How does a binder grip a surface where greasy side chains lie among negative charges? It has to cover the hydrophobic patches while leaving nearby acids and exposed backbone with suitable partners. That is the problem posed by this site on serine/arginine repetitive matrix protein 1 from Mycobacteroides, approached here with a nanobody. All structures are computed, and every verdict on binding comes from a prediction of the interface, not a measurement.

Target: MTTLDLFRAAVEARDVSALEPLFIEDARFYSPMKFSAFVGRPVVLKVFGVLLTQVFEDFRYVGELAGTAETAGGNSVESHLMVFRATVGDKQVHGIDLVQLDEAGLIQEFTVMLRPRSALDAAAQKVAAGLVAEGLLPASALAF

Starting nanobody: EVQLVESGGGLVQAGGSLRLSCVASGITISGNILAWYRQPPGNERDWVATISPKGGRSADSVKGRFTVSRDNAKNTLYLQMNSLEPEDTATYYCWDANNRIWGQGTLVTVSS

A model of the two together, with the target as the first chain:
Amino acid sequence: MTTLDLFRAAVEARDVSALEPLFIEDARFYSPMKFSAFVGRPVVLKVFGVLLTQVFEDFRYVGELAGTAETAGGNSVESHLMVFRATVGDKQVHGIDLVQLDEAGLIQEFTVMLRPRSALDAAAQKVAAGLVAEGLLPASALAF
Amino acid sequence: EVQLVESGGGLVQAGGSLRLSCVASGITISGNILAWYRQPPGNERDWVATISPKGGRSADSVKGRFTVSRDNAKNTLYLQMNSLEPEDTATYYCWDANNRIWGQGTLVTVSS
Repeated sequence: MTTLDLFRAAVEARDVSALEPLFIEDARFYSPMKFSAFVGRPVVLKVFGVLLTQVFEDFRYVGELAGTAETAGGNSVESHLMVFRATVGDKQVHGIDLVQLDEAGLIQEFTVMLRPRSALDAAAQKVAAGLVAEGLLPASALAF
Repeated sequence: EVQLVESGGGLVQAGGSLRLSCVASGITISGNILAWYRQPPGNERDWVATISPKGGRSADSVKGRFTVSRDNAKNTLYLQMNSLEPEDTATYYCWDANNRIWGQGTLVTVSS
């Protein structure tokens, strides 16, 4: 099984610890809510924990496209678009995860994009609450 | 029986080197994603290195000193540890991500 196969299996099992060896230590996670990344495997795994247990319901991947794309730093790398479906509360979510691998086949960048805006707003509220609870955001981040 | 068995641990002086081996039986590790972890005395298990068919990556704390490799013909994963420091003292475990199995561990003690 490839890195993407193992990643998909870990997400389906909600097994955040199984994600750990798939990421490089300084991996970057780009949320649809802010431009700057969450940096570092410990932080990235906490973000996945919040997403998988507190934000998305009925989460499933429904397709994958593979190719080459630049990282945020401009390096052209093996890249996978993982198409997903989920709900947040009563809102349906259409999303894609851009998963970008380093030369060792490990995840170096992970970028989440989703629609529509109402679902994004609902997800953002739950993400912020979860990250405050994890100590990754100050309580002031729950403001408006 | 399916198992991973680590060996090569022991007592070594600071600045020394060791090579750890992880031999798989009952499964084939070729094409798998494999990792080394370590558990210092009284602490949680920490990631050390991961290797895929395309190559390996090591934790920043051991970068330049530890190298992960594999020999598919021998069904064996290796960790070459150079310039060992007392902080490297731990029980070292191998992990096969594809089969979701741990080895039993091998103790490395680095004396000053």

Numbering runs sequentially along each chain, without an antibody scheme. At the start, the binder's CDR2 loop pairs Lys54 and Arg57 with target Glu78 and Asp102, while its Thr50 and Ser52 hydrogen-bond to target backbone. Ile33 in CDR1 rests against target Thr3, Leu6 and Leu22, and Asn98 in CDR3 reaches the target's N-terminus. Each step edits the best design so far, called the reference.

Problem: Should we expect Gly55→Lys to boost binding?

Solution: No, expect a steep decline. Binder Gly55 only grazes target Ala104, and with lysine there the nanobody has no reliable modelled placement. That faint contact explains little, though the loop may need glycine's flexibility. The starting design remains the reference.

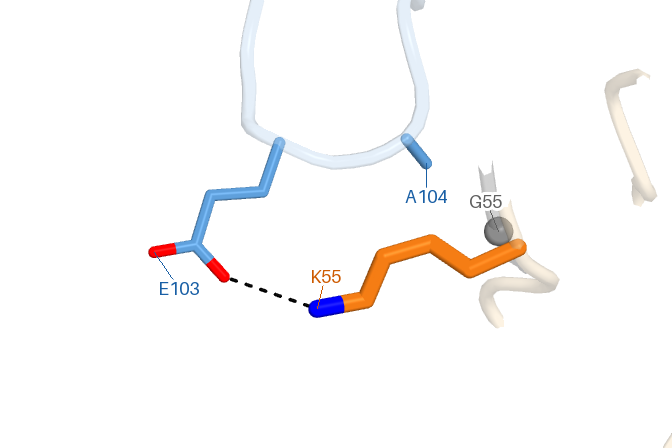
Gly55→Lys near target Glu103 and Ala104, with the old residue in gray, the new in orange and the target's residues in blue. Each close-up shows one of several predicted models, with close polar atoms joined by dashes; the description keeps to bonds found in a majority of the models.

Problem: If the binder carried Arg57→Ile, would binding get stronger?

Solution: No, it is predicted to weaken greatly, and the edit is dropped. Binder Arg57 forms a salt bridge with target Asp102 and lies against Ala104 and Leu106. Isoleucine offers hydrocarbon but no charge, which may be why the variant finds no convincing fit.

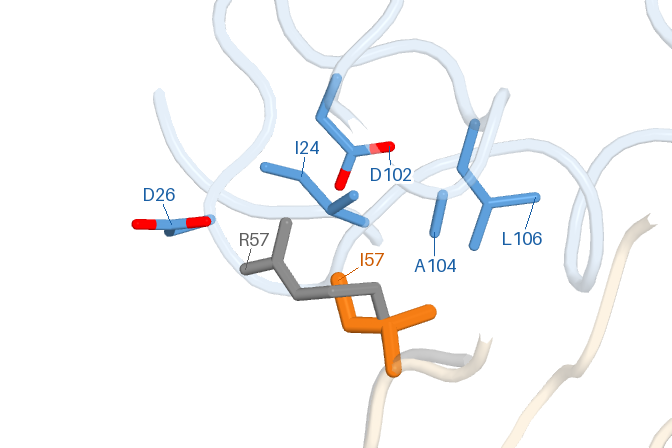
Arg57→Ile laid onto the reference pose, near target Asp102, Ala104 and Leu106.

Problem: Is the Ile33→Val/Thr50→Ile/Arg100→Ser variant a stronger or weaker binder than the reference?

Solution: Much weaker in the prediction, so it is discarded. Valine shortens the side chain that meets target Thr3, Leu6 and Leu22, and isoleucine removes the hydroxyl bonded to the backbone of target Pro21. Serine takes away a positive charge near target Asp15. The resulting pose is uncertain, and no single edit can be blamed.

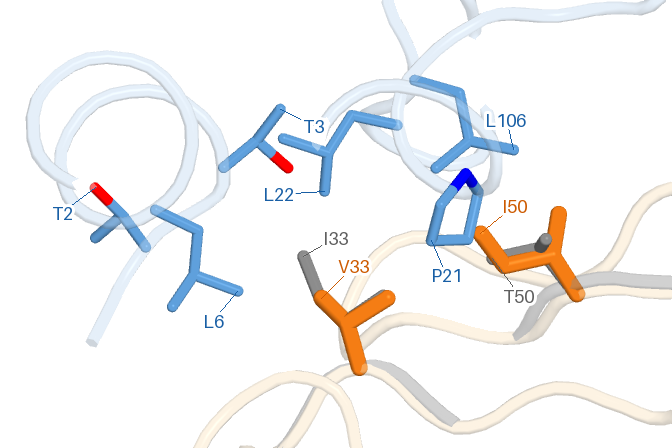
Ile33→Val/Thr50→Ile laid onto the reference pose, near target Thr3, Leu6, Pro21, Leu22 and Leu106.

Problem: Suppose we swap in Thr50→His/Gly56→Arg/Arg100→Pro. Is that an upgrade?

Solution: No, it is a large predicted downgrade, and the reference stands. A ring replaces the small threonine beside target Pro21 and Leu106, a long arginine replaces a glycine skimming target Ala104, and proline constrains the CDR3 backbone. Any of these could account for the lack of a dependable pose.

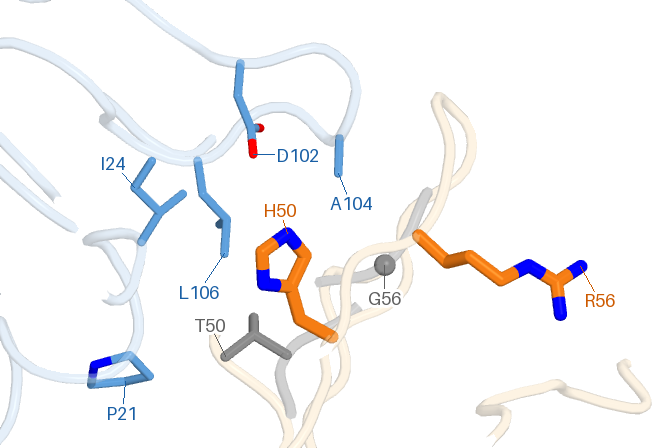
Thr50→His/Gly56→Arg near target Pro21, Asp102, Ala104 and Leu106.

Problem: Compared with the reference, does Ser52→Asp/Lys54→Arg/Arg57→Lys improve binding?

Solution: No, predicted binding declines sharply, and the set is dropped. Binder positions 54 and 57 stay positive, but their reach toward target Glu78 and Asp102 changes. Aspartate replaces the hydroxyl bonded to target Ala104 with a negative charge beside an acidic loop. Repulsion is plausible, but the pose is unreliable and the three effects cannot be separated.

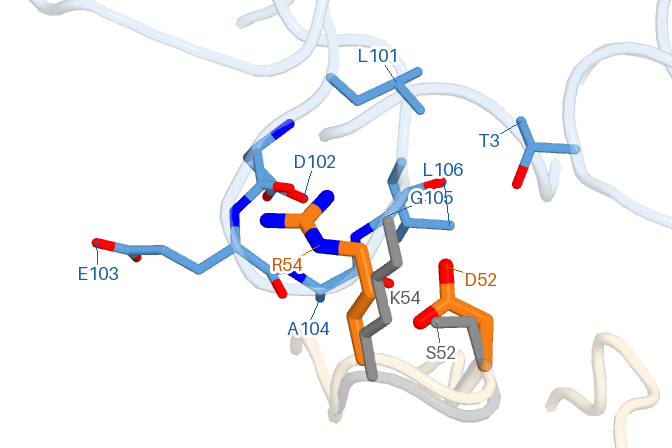
Ser52→Asp/Lys54→Arg laid onto the reference pose, beside target residues Leu101 through Leu106.

Problem: If we introduce Gly31→Phe/Ala59→Asn/Trp95→Ile, does binding go down?

Solution: Yes, computed binding drops a long way, so none is kept. The original residues only brush target Met1, Glu25 and Pro21, respectively, yet the variant cannot be placed with confidence. These contacts do not explain the loss, which might reflect a change in the nanobody's own shape.

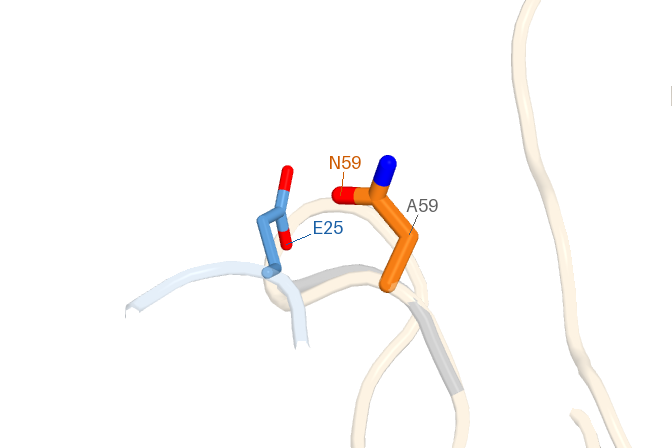
Ala59→Asn laid onto the reference pose, near target Glu25.

Problem: Is Lys54→Ser/Arg57→Gly/Ala59→Gly likely to boost binding?

Solution: No, expect a large decline, leaving the reference unchanged. The side chains that pair with target Glu78 and Asp102 both disappear, as does a methyl group near Glu25. No clear pose emerges, perhaps because CDR2 loses its charge pairing and becomes floppier at once.

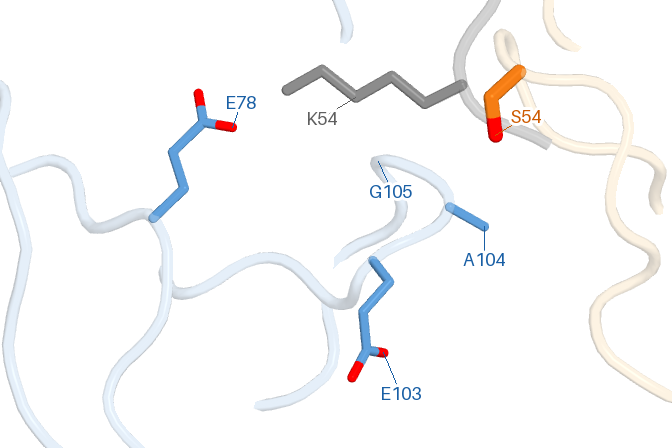
Lys54→Ser near target Glu78, Glu103, Ala104 and Gly105.

Problem: Would a binder carrying Ser52→Leu/Lys54→Gly/Arg100→Ile hold on more strongly?

Solution: No, its modelled binding is far weaker, and it is set aside. Leucine cannot make serine's hydrogen bond to target Ala104, glycine cannot bridge to Glu78, and isoleucine offers Asp15 no charge. The placement is doubtful, and each edit's share is unknown.

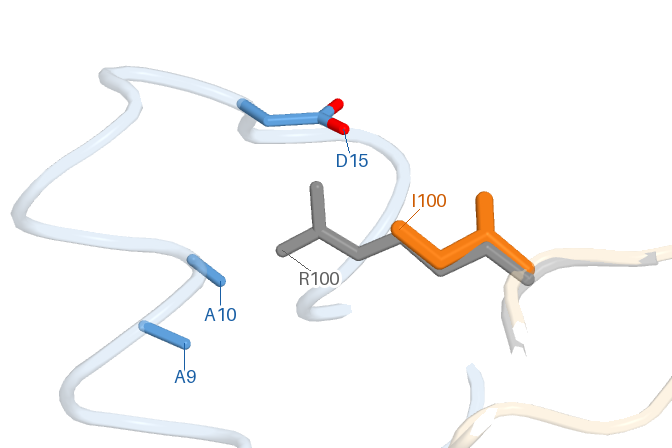
Arg100→Ile laid onto the reference pose, near target Ala9, Ala10 and Asp15.

Problem: Is the Arg100→Phe variant stronger or weaker than the reference?

Solution: It is predicted to be much weaker and is not kept. Binder Arg100 makes only glancing contact with target Ala9, Ala10 and Asp15, yet phenylalanine alone leaves no trustworthy pose. A positive charge near Asp15 may matter more than that light contact suggests.

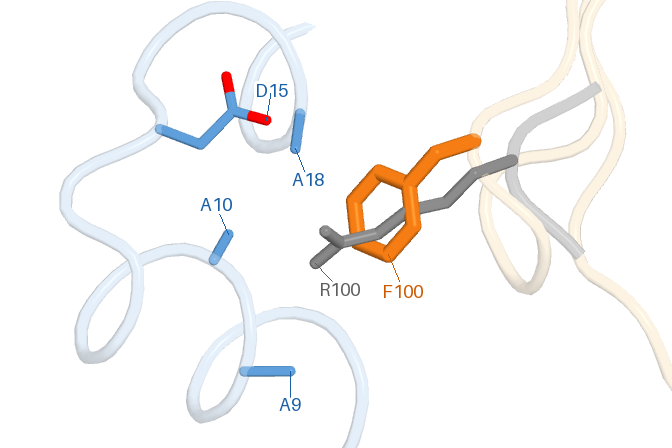
Arg100→Phe near target Ala9, Ala10, Asp15 and Ala18.

Problem: Suppose we swap in Lys54→Arg alone. Is that an upgrade?

Solution: Yes, a large predicted upgrade, and it becomes the reference. Arginine keeps the salt bridge to target Glu78 and the contact with Ala104, and also lies against Gly105. Its broad, flat guanidinium group probably fits this loop better than lysine's small tip. The same edit appears in an earlier losing trio, so a combination can hide a useful change.

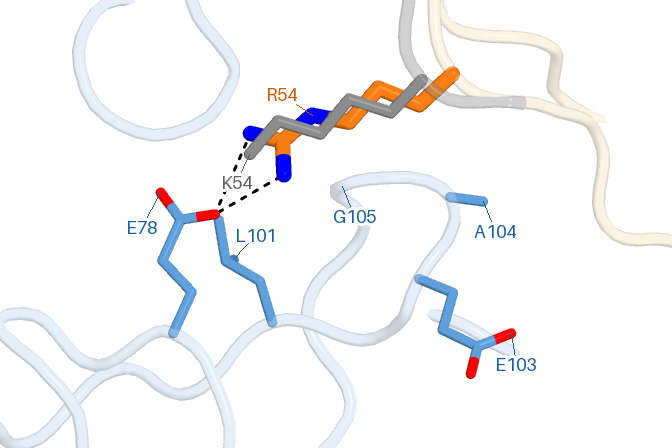
Lys54→Arg near target Glu78, Glu103, Ala104 and Gly105.

Problem: Against this reference, does Gly55→Val improve binding?

Solution: No, computed binding falls heavily, and glycine stays. Its slight touch on target Ala104 gives way to an unresolved pose. Both a charged and a hydrophobic replacement now lose here, suggesting that the turn needs a backbone shape most easily adopted by glycine.

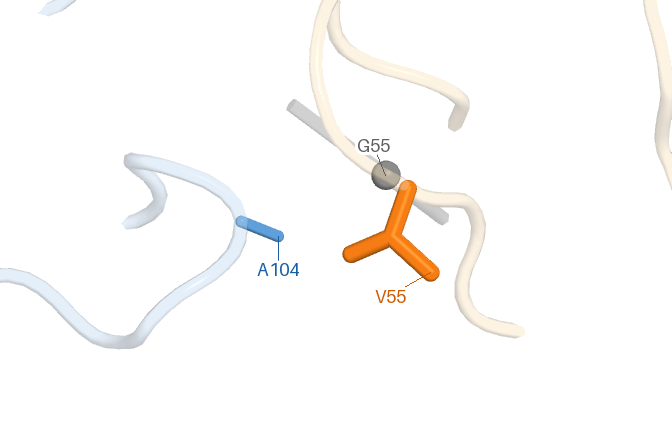
Gly55→Val beside target Ala104.

Problem: If we introduce Ser52→Thr, does binding go down?

Solution: No, predicted binding goes up, and Thr52 joins Arg54 in the reference. Threonine preserves the hydrogen bond to the backbone of target Ala104 and adds contact with Leu106. Its extra methyl group likely covers some hydrophobic surface while the hydroxyl goes on doing its job.

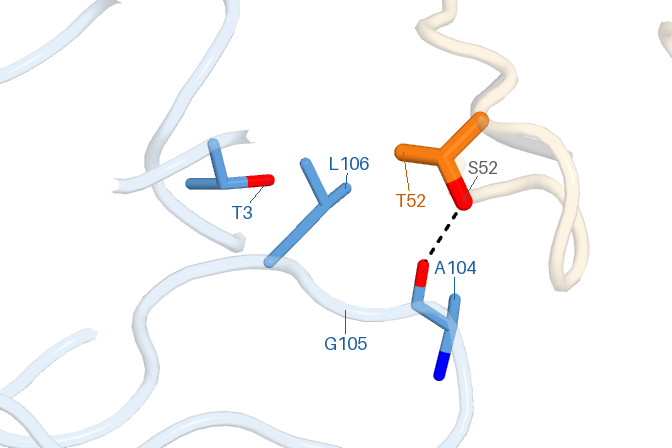
Ser52→Thr near target Thr3, Ala104, Gly105 and Leu106.

Problem: Should we expect a boost from Thr50→Ile alone?

Solution: No, expect a severe decline, so Thr50 stays. In the reference it nestles against target Pro21 and Leu106 and hydrogen-bonds to the Pro21 backbone. Isoleucine is similarly branched but larger, lacks the hydroxyl, and yields no credible pose. The spot appears to need a small polar side chain.

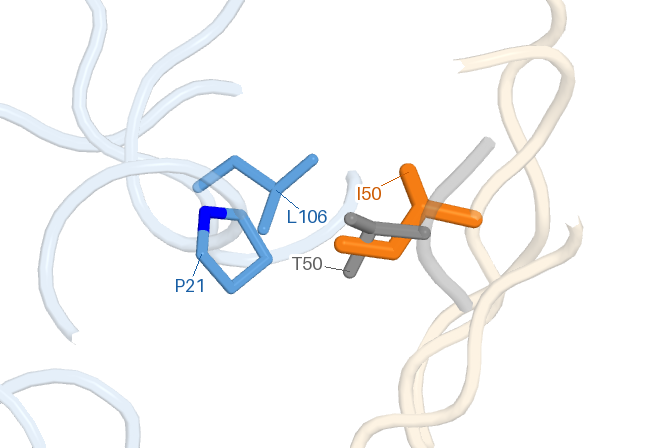
Thr50→Ile near target Pro21 and Leu106.

Problem: If the binder carried Asn98→Phe, would binding get stronger?

Solution: No, it is predicted to weaken greatly, and the edit is dropped. Asparagine hydrogen-bonds to the backbone of target Met1 and touches Leu6, whereas phenylalanine leans on both without the bond. Elsewhere, binder Tyr37 regains a starting hydrogen bond to target Glu20, and binder Trp95 and Arg100 settle against target Pro21 and Asp15. These additions apparently do not make up for the lost backbone bond.

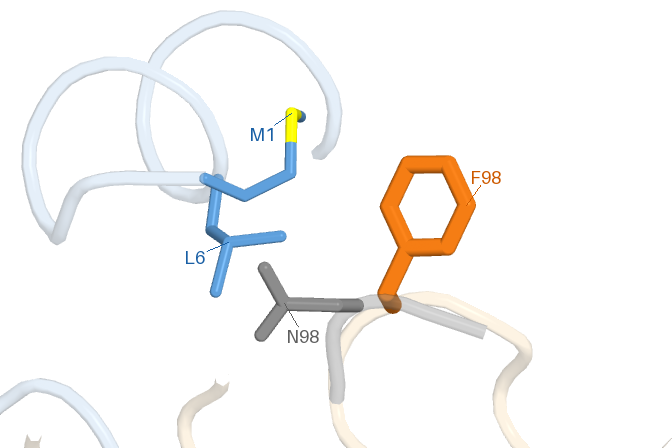
Asn98→Phe near target Met1 and Leu6.

Problem: Is the Gly56→Ala/Ser58→Tyr/Arg100→Lys variant stronger or weaker than the reference?

Solution: Stronger in the prediction, and all three edits are carried forward. Binder positions 56 and 58 still only skim target Ala104 and Glu25. Arg100 has a salt bridge to target Asp15 in the outgoing reference, while lysine keeps the charge but hardly reaches it. Meanwhile, binder Arg54 recovers a lapsed contact with target Gly105, and binder Arg57 gains one with target Ile24. CDR2 may sit better overall, but no single edit can take the credit.

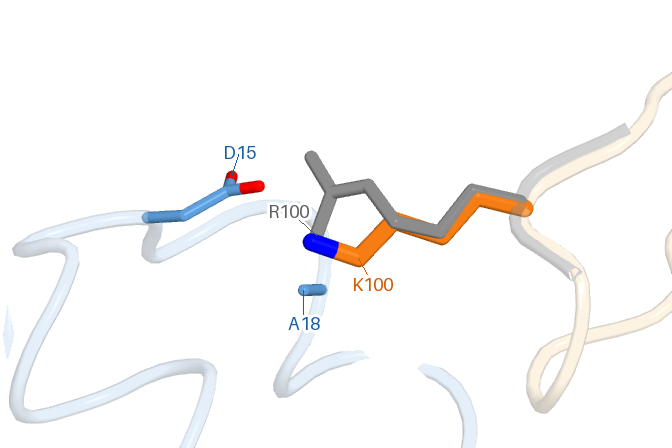
Arg100→Lys near target Asp15 and Ala18.

Problem: Suppose we swap in Tyr58→Gly. Is that an upgrade?

Solution: No, the prediction is more of a wash, and the reference keeps Tyr58. Either residue makes only marginal contact with target Glu25. Since the whole ring can go with little effect, it is probably not the source of the previous step's gain.

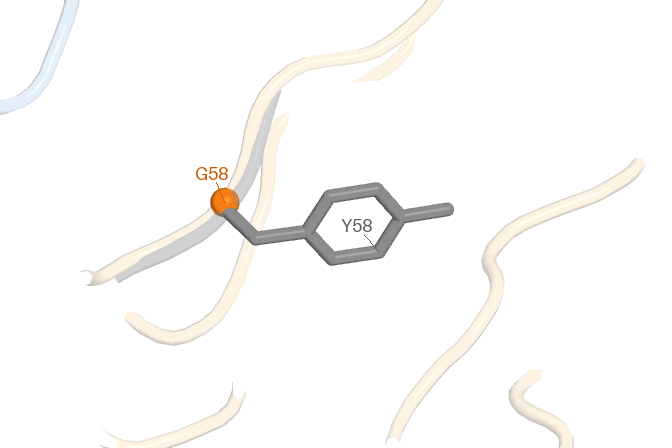
Tyr58→Gly, with no target residue close enough to be drawn.

Problem: Compared with the reference, does Asn98→Trp improve binding?

Solution: No, modelled binding declines, and Asn98 stays. Tryptophan spreads over target Met1, Leu6 and Ala9 but gives up the hydrogen bond to the Met1 backbone. Binder Trp47 and Ala97 gain contacts with target Pro21 and Leu6, while binder Ile33 loses target Leu22. As with phenylalanine, aromatic surface seems a poor trade for that bond.

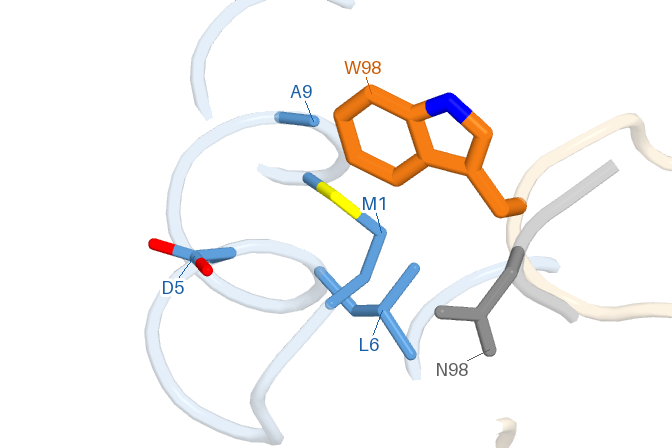
Asn98→Trp near target Met1, Asp5, Leu6 and Ala9.

The best design overall carries Ser52→Thr/Lys54→Arg/Gly56→Ala/Ser58→Tyr/Arg100→Lys. It is predicted to bind far better than the start, with a confidently modelled interface.

Final nanobody: EVQLVESGGGLVQAGGSLRLSCVASGITISGNILAWYRQPPGNERDWVATITPRGARYADSVKGRFTVSRDNAKNTLYLQMNSLEPEDTATYYCWDANNKIWGQGTLVTVSS

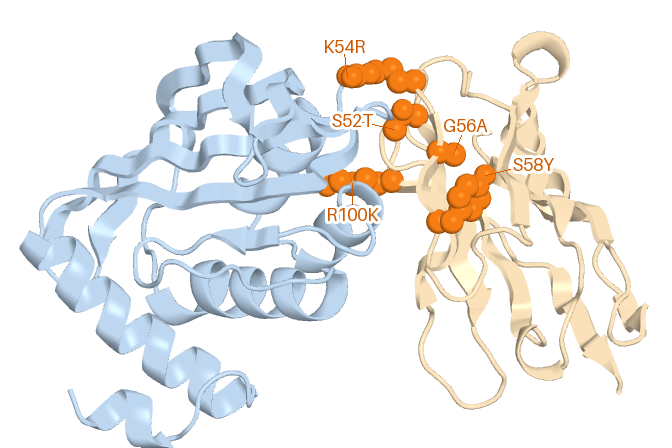
The final complex, with the target in pale blue, the binder in pale orange and the side chains that differ from the start as orange spheres.

The predictions favor a binder whose CDR2 meets this target's acids with long, positive side chains. Arginine at binder position 54 pairs with target Glu78 and, in the final model, hydrogen-bonds to the Glu103 backbone. Arginine at 57 pairs with target Asp102 while lying across Ile24, Ala104 and Leu106. At binder positions 50 and 52, threonine is favored, offering a hydroxyl to the target backbone and a little hydrocarbon to Leu106.

Outside that loop, the favored design keeps Ile33 against target Thr3, Leu6 and Leu22, and Asn98 bonded to the backbone of target Met1. Its framework Trp47 and Asp60 touch target Arg41 and Glu25, the latter an untested meeting of like charges. A positive residue appears preferable at binder position 100, while 58 is tolerant. The predictions argue against replacing Gly55, stripping the positive charges from CDR2, or exchanging the backbone hydrogen bonds at 50 and 98 for hydrophobic bulk.